# Mutating a helical minibinder against a DUF952 protein

This site on a DUF952 domain-containing protein from Alphaproteobacteria mixes nonpolar side chains, exposed backbone and several arginines. A binder has to cover the greasy surface while compensating any polar groups it cuts off from water.

Target sequence: MNNAIYKLVDPRIWAEAMTAGVFKGVGVDVEDGYIHLSTATQLPGTLEKYFTEFERLALIEVDASHFGAELKWEKSRGGDLFPHLYDELPMIAVRTVRLLRKGDEGGWMLPDDLST

Starting binder, 74 residues: LTEAPIERIMRERKAELEQFKRDVIADAKAEGDPGWAEMERILEAAIENYLKGLLAYLRAKAERERRAGLPPSQ

All structures and binding outcomes below were computed, and none was measured.

## Candidate 1: M39R and G53A

In binder helix 2, Met39 rested against target Arg12, and Gly53 grazed target Ile92. Together, the mutations left predicted binding about where it was. Ala53 still only brushed Ile92, while Arg39 brought a like charge near Arg12. Neither was kept.

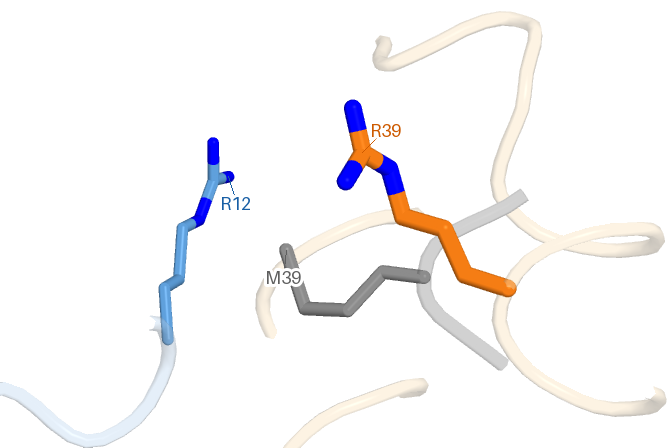
M39R beside target Arg12, with the old side chain gray, the new one orange and target residues blue. Only one of the repeated predictions is pictured each time, with dashes for its possible hydrogen bonds; the text goes by what most predictions agree on, which may be fewer bonds.

## Candidate 2: Y50F

Tyr50, in binder helix 2, touched target Met18 and Met91 and hydrogen-bonded to the Val94 backbone. With phenylalanine, the design was predicted to bind about as well. The ring retained only Met91, while binder Ile47 picked up Met18, so the hydroxyl seemed dispensable. Tyrosine stayed.

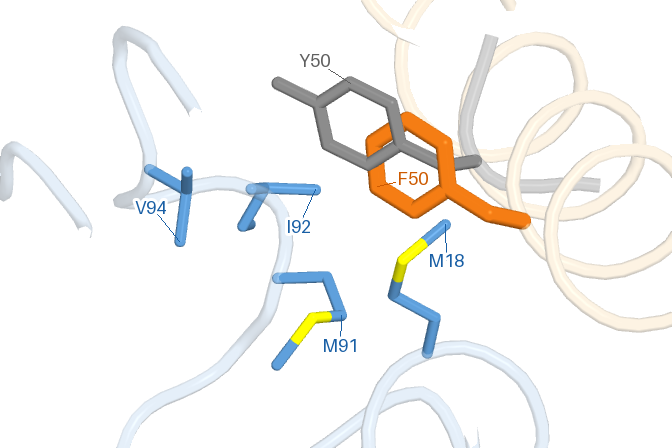
Y50F among target Met18, Met91, Ile92 and Val94.

## Candidate 3: A46H

Ala46, in binder helix 2, sat against target Met18. Predicted affinity worsened sharply with histidine. No reliable bound arrangement emerged, but a bulky, polar ring plausibly could not fit where the helix approached the target.

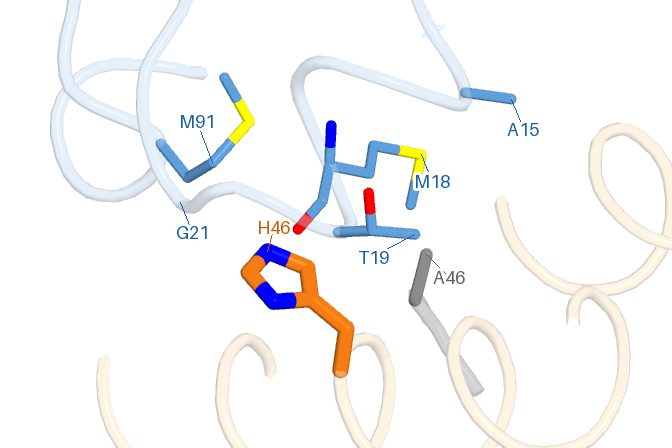
A46H near target Ala15, Met18 and Thr19.

## Candidate 4: F20I and A46Y

Phe20, in binder helix 1, contacted target Pro11, Ala58, Val97, Arg98 and Leu99, while binder Ala46 touched Met18. The pair shifted predicted binding very unfavorably, and the binder could not be placed with confidence. Losing the ring at 20, crowding at 46, or both could have been responsible.

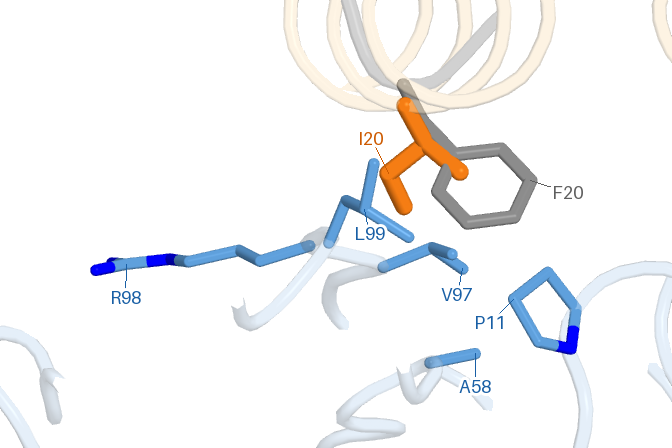
F20I laid onto the earlier design's pose, with target Pro11, Ala58, Val97, Arg98 and Leu99.

## Candidate 5: F20M

Methionine replaced binder Phe20, whose ring lay across the target's strands. The binder was predicted to bind worse. Its placement was uncertain, but a flexible nonpolar chain was probably a poor substitute for a broad, flat ring.

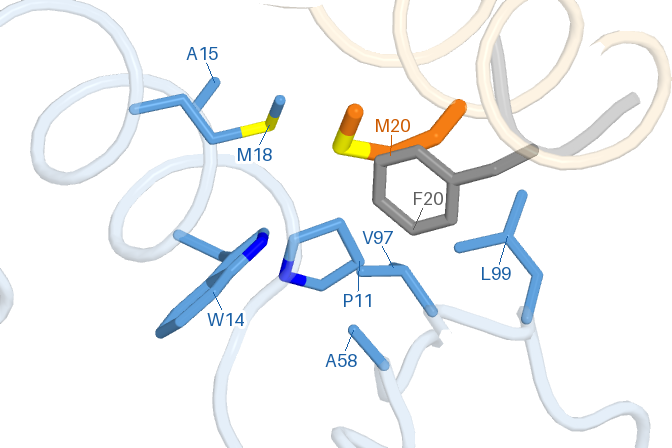
F20M near target Pro11, Trp14, Ala58, Val97 and Leu99.

## Candidate 6: E16N

Glu16, in binder helix 1, leaned on target Thr96. With asparagine, predicted affinity improved greatly, making this the best design so far. Asn16 kept Thr96 and hydrogen-bonded to the target's Val97 backbone. A neutral side chain probably suited this strand better than a carboxylate, which is costly to strip of water.

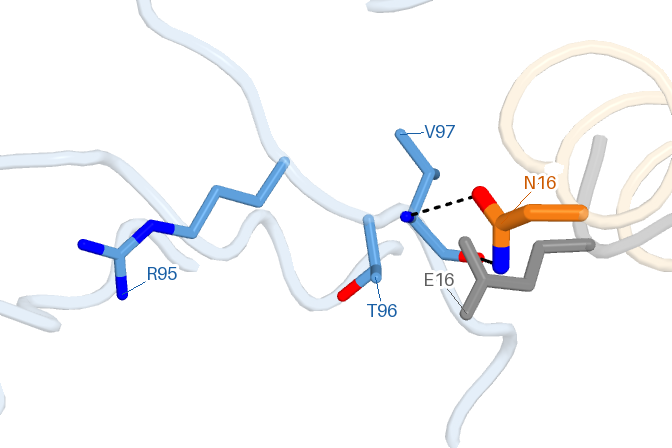
E16N beside target Arg95, Thr96 and Val97.

## Candidate 7: A46V

Binder Ala46 now touched target Met18 and Thr19. Valine, placed in the best design so far, shifted modelled binding unfavorably. It touched the same residues, but binder Asn49 lost its hydrogen bond to the Thr19 backbone. Even modest extra bulk may have wedged the helix outward.

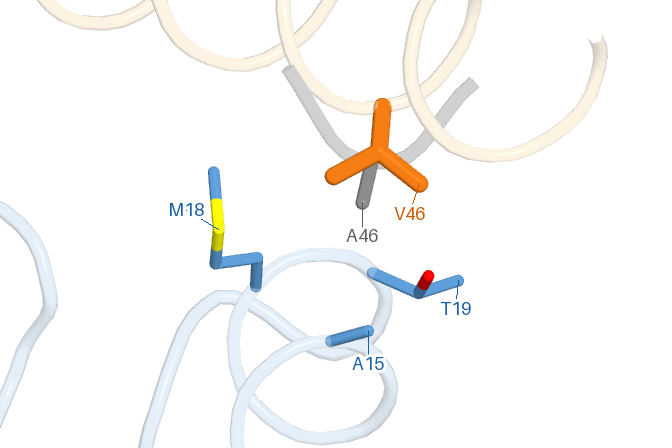
A46V against target Ala15, Met18 and Thr19.

## Candidate 8: Y50F

With Asn16 in place, binder Tyr50 contacted target Met91 and hydrogen-bonded to the Val94 backbone. The mutant was expected to bind much the same and was not kept. Phe50 preserved the Met91 contact, suggesting that the ring mattered more than the hydrogen bond.

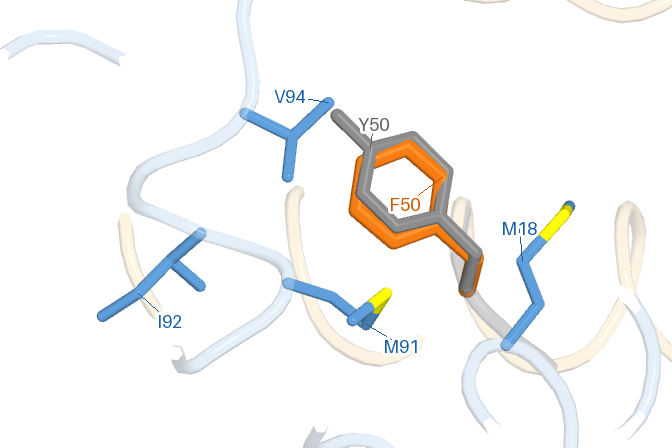
Y50F with target Met18, Met91, Ile92 and Val94.

## Candidate 9: D27N

Asp27, in binder helix 1, formed a salt bridge with target Arg56. Predicted affinity was maintained with asparagine. Asn27 still lay against Arg56 without the charge pairing, which perhaps contributed little in competition with water. Aspartate stayed.

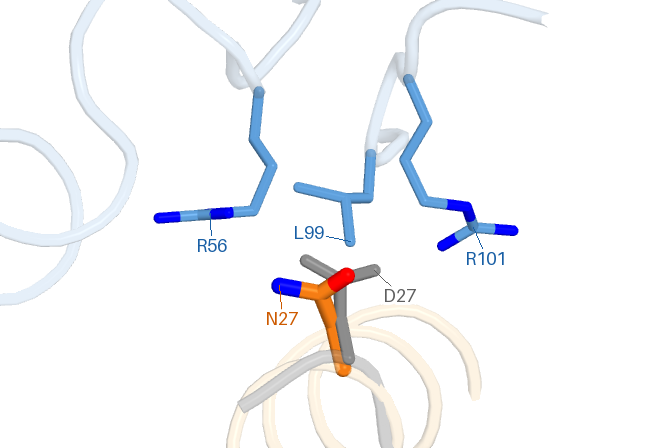
D27N near target Arg56, Leu99 and Arg101.

## Candidate 10: A60R

Ala60, in binder helix 2, had no lasting contact with the target. Arginine left computed binding essentially unchanged and was not carried forward. It found no steady partner either, as expected outside the interface.

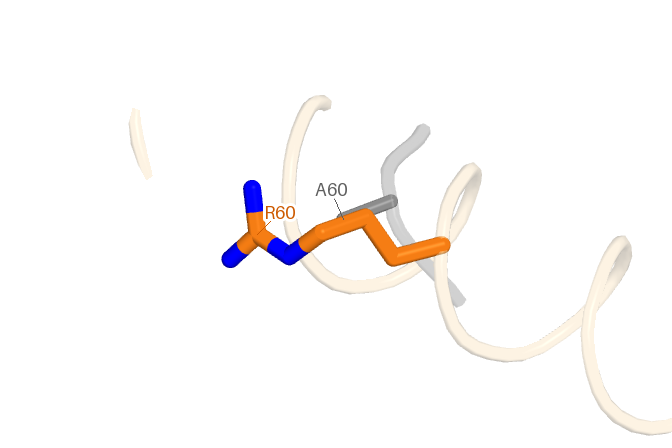
A60R, with no target residue close enough to draw.

## Candidate 11: E31S

Glu31, in binder helix 1, also made a salt bridge with target Arg56. The serine mutant was predicted to bind better and was carried forward. Ser31 hydrogen-bonded to Arg56 instead. With binder Asp27 already offering a negative charge, a short, neutral partner may have held that arginine at less cost in flexibility.

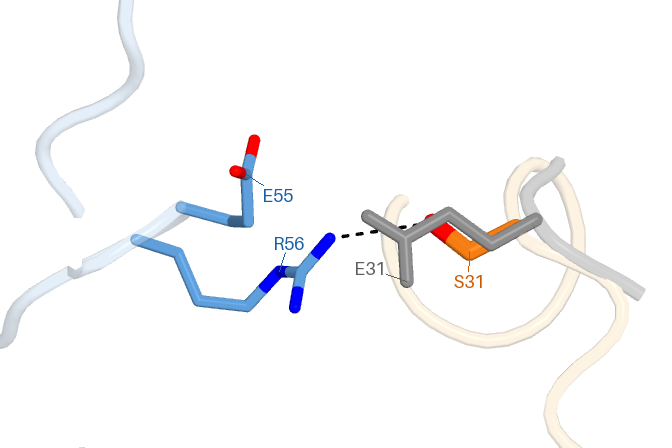
E31S beside target Glu55 and Arg56.

## Candidate 12: F20Y

Binder Phe20 covered target Ala58, Val97, Arg98 and Leu99. Modelled affinity held roughly level with tyrosine, and phenylalanine stayed. Tyr20 reproduced those contacts, supporting the idea that this surface favored an aromatic ring.

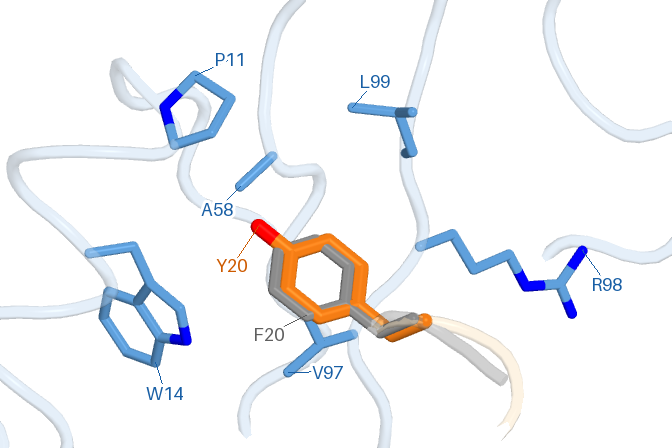
F20Y over target Ala58, Val97, Arg98 and Leu99.

## Candidate 13: V24K

Val24, one turn along the binder from Phe20, met target Leu99. Lysine shifted predicted binding very unfavorably. It touched target Pro11 instead, and binder Phe20, Ser31 and Met39 lost their respective contacts with Ala58, Arg56 and Arg12. A long, charged chain on this nonpolar patch likely disturbed the wider fit.

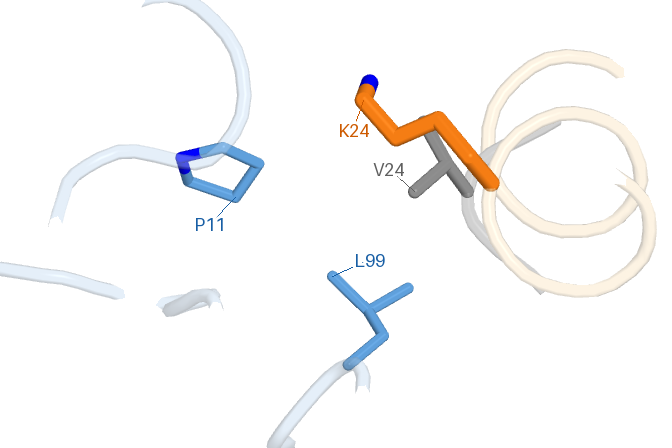
V24K near target Pro11 and Leu99.

## Candidate 14: A28L

Ala28, in binder helix 1, made no consistent target contact. With leucine the design was predicted to bind better, and it became the best so far. Leu28 reached target Arg56. Elsewhere, binder Glu38 gained a salt bridge to Arg12, Ala46 touched Ala15, and Asn49 hydrogen-bonded to the Met18 backbone. The benefit may have come from longer reach or from the binder settling differently.

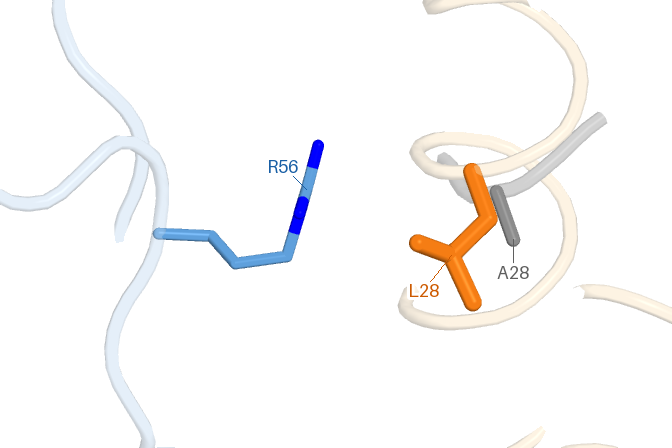
A28L beside target Arg56.

## Candidate 15: Y50F

Binder Tyr50 now touched only target Met91. Computed affinity was maintained with phenylalanine, so the mutation was set aside. Phe50 added contacts with target Met18 and Val94, but these brought no evident gain.

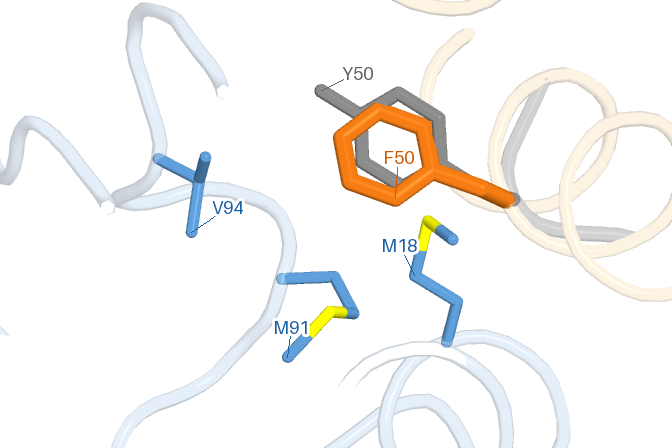
Y50F among target Met18, Met91 and Val94.

## Candidate 16: N49A and Y50F

In binder helix 2, Asn49 hydrogen-bonded to the backbone of target Met18 and Thr19, and Tyr50 touched Met91. The pair shifted predicted binding favorably, and both were kept. Ala49 rested on Thr19, and Phe50 met Met18, Met91 and Val94. Binder Met39 gained target Pro11, while Asp27 lost Leu99 and Leu28 lost Arg56.

Since Y50F alone had been neutral in the same design, N49A probably made the difference, alone or in concert with it. Alanine favors helices more than asparagine does, which may have outweighed the lost hydrogen bonds.

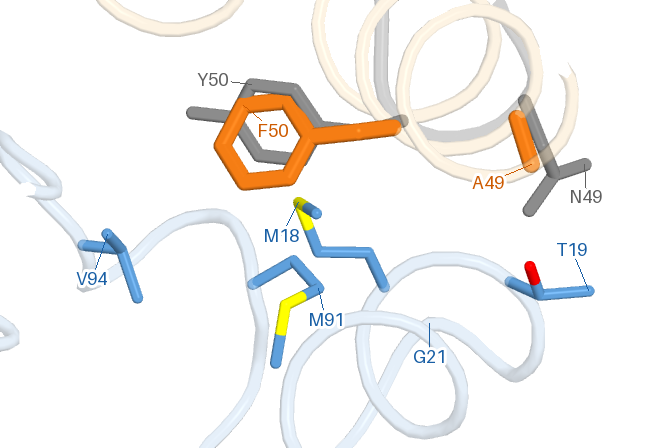
N49A and Y50F with target Met18, Thr19, Met91 and Val94.

## Candidate 17: N16M

Binder Asn16 touched target Thr96 and hydrogen-bonded to the Val97 backbone. The methionine mutant was predicted to bind about equally, and asparagine stayed. Met16 lay against both residues, although binder Arg13 lost its hold on target Arg95. Packing could apparently replace the hydrogen bond, so the earlier gain here may have owed much to removing glutamate.

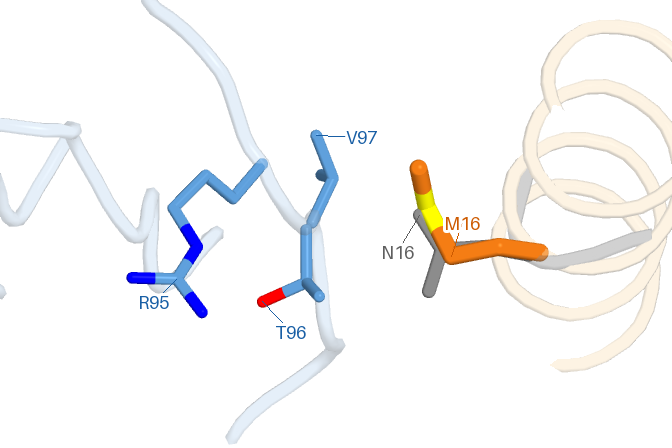
N16M beside target Arg95, Thr96 and Val97.

## Candidate 18: F20Q

Binder Phe20 still covered target Ala58 and Val97 through Leu99. Predicted affinity worsened greatly with glutamine, and no trustworthy complex emerged. A polar amide presumably offered neither the shape nor the nonpolar surface of the ring.

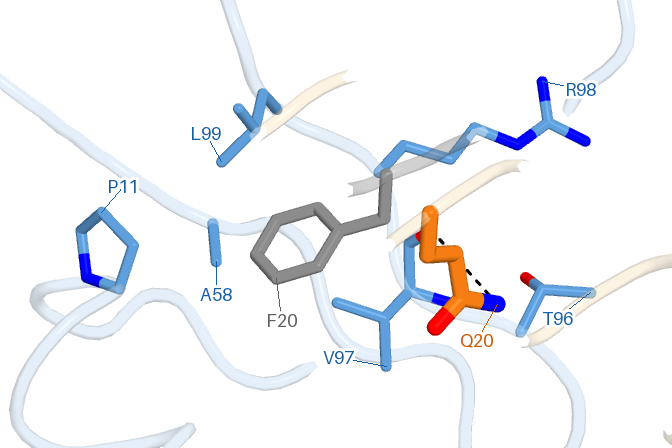
F20Q near target Ala58, Val97, Arg98 and Leu99.

## Candidate 19: L54P

Leu54, in binder helix 2, had no regular partner on the target. Proline shifted modelled binding unfavorably. It touched target Met91, and binder Leu28 regained Arg56, but binder Arg13 lost its contacts with Arg95. Proline cannot donate a backbone hydrogen bond and probably distorted the helix.

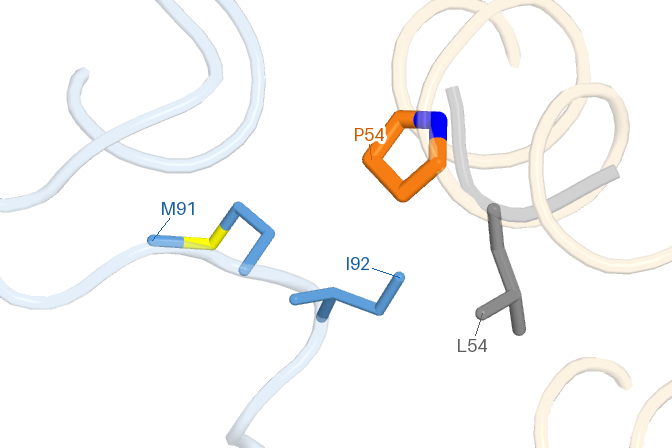
L54P near target Met91 and Ile92.

## The resulting design

Candidate 16 was the best overall, carrying E16N, A28L, E31S, N49A and Y50F. It was predicted to bind far better than the start, with a confidently modelled interface.

Final sequence: LTEAPIERIMRERKANLEQFKRDVIADLKASGDPGWAEMERILEAAIEAFLKGLLAYLRAKAERERRAGLPPSQ

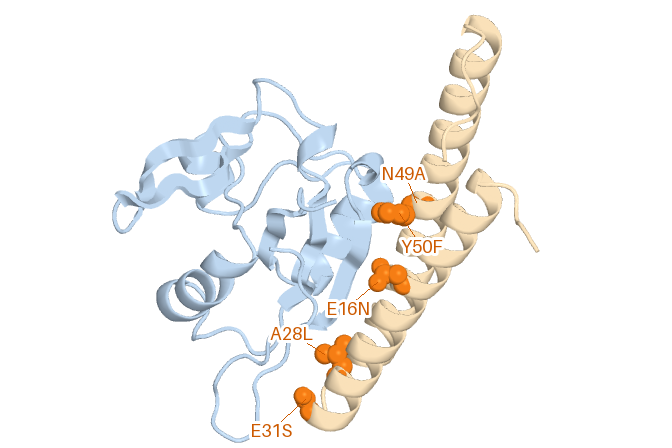
The final complex, with the target pale blue, the binder pale orange and side chains that differ from the start as orange spheres.

## What this target wants from a binder

On binder helix 1, the predictions favored an aromatic ring at position 20, over target Ala58 and Val97 through Leu99, with nonpolar Val24 alongside. Position 16 did best uncharged, as asparagine or methionine. Near target Arg56, they favored serine at 31 and leucine at 28, while the individual salt bridges tested there appeared dispensable.

On helix 2, they favored alanine at 46 and 49, close against the target helix bearing Met18 and Thr19, and either phenylalanine or tyrosine at 50 against Met91. Binder Arg13, Leu17, Leu43 and Tyr57 also lined the interface but were never varied.

The predictions argued against giving up the ring at 20, adding bulk at 46, or placing glutamate at 16, lysine at 24 or proline at 54.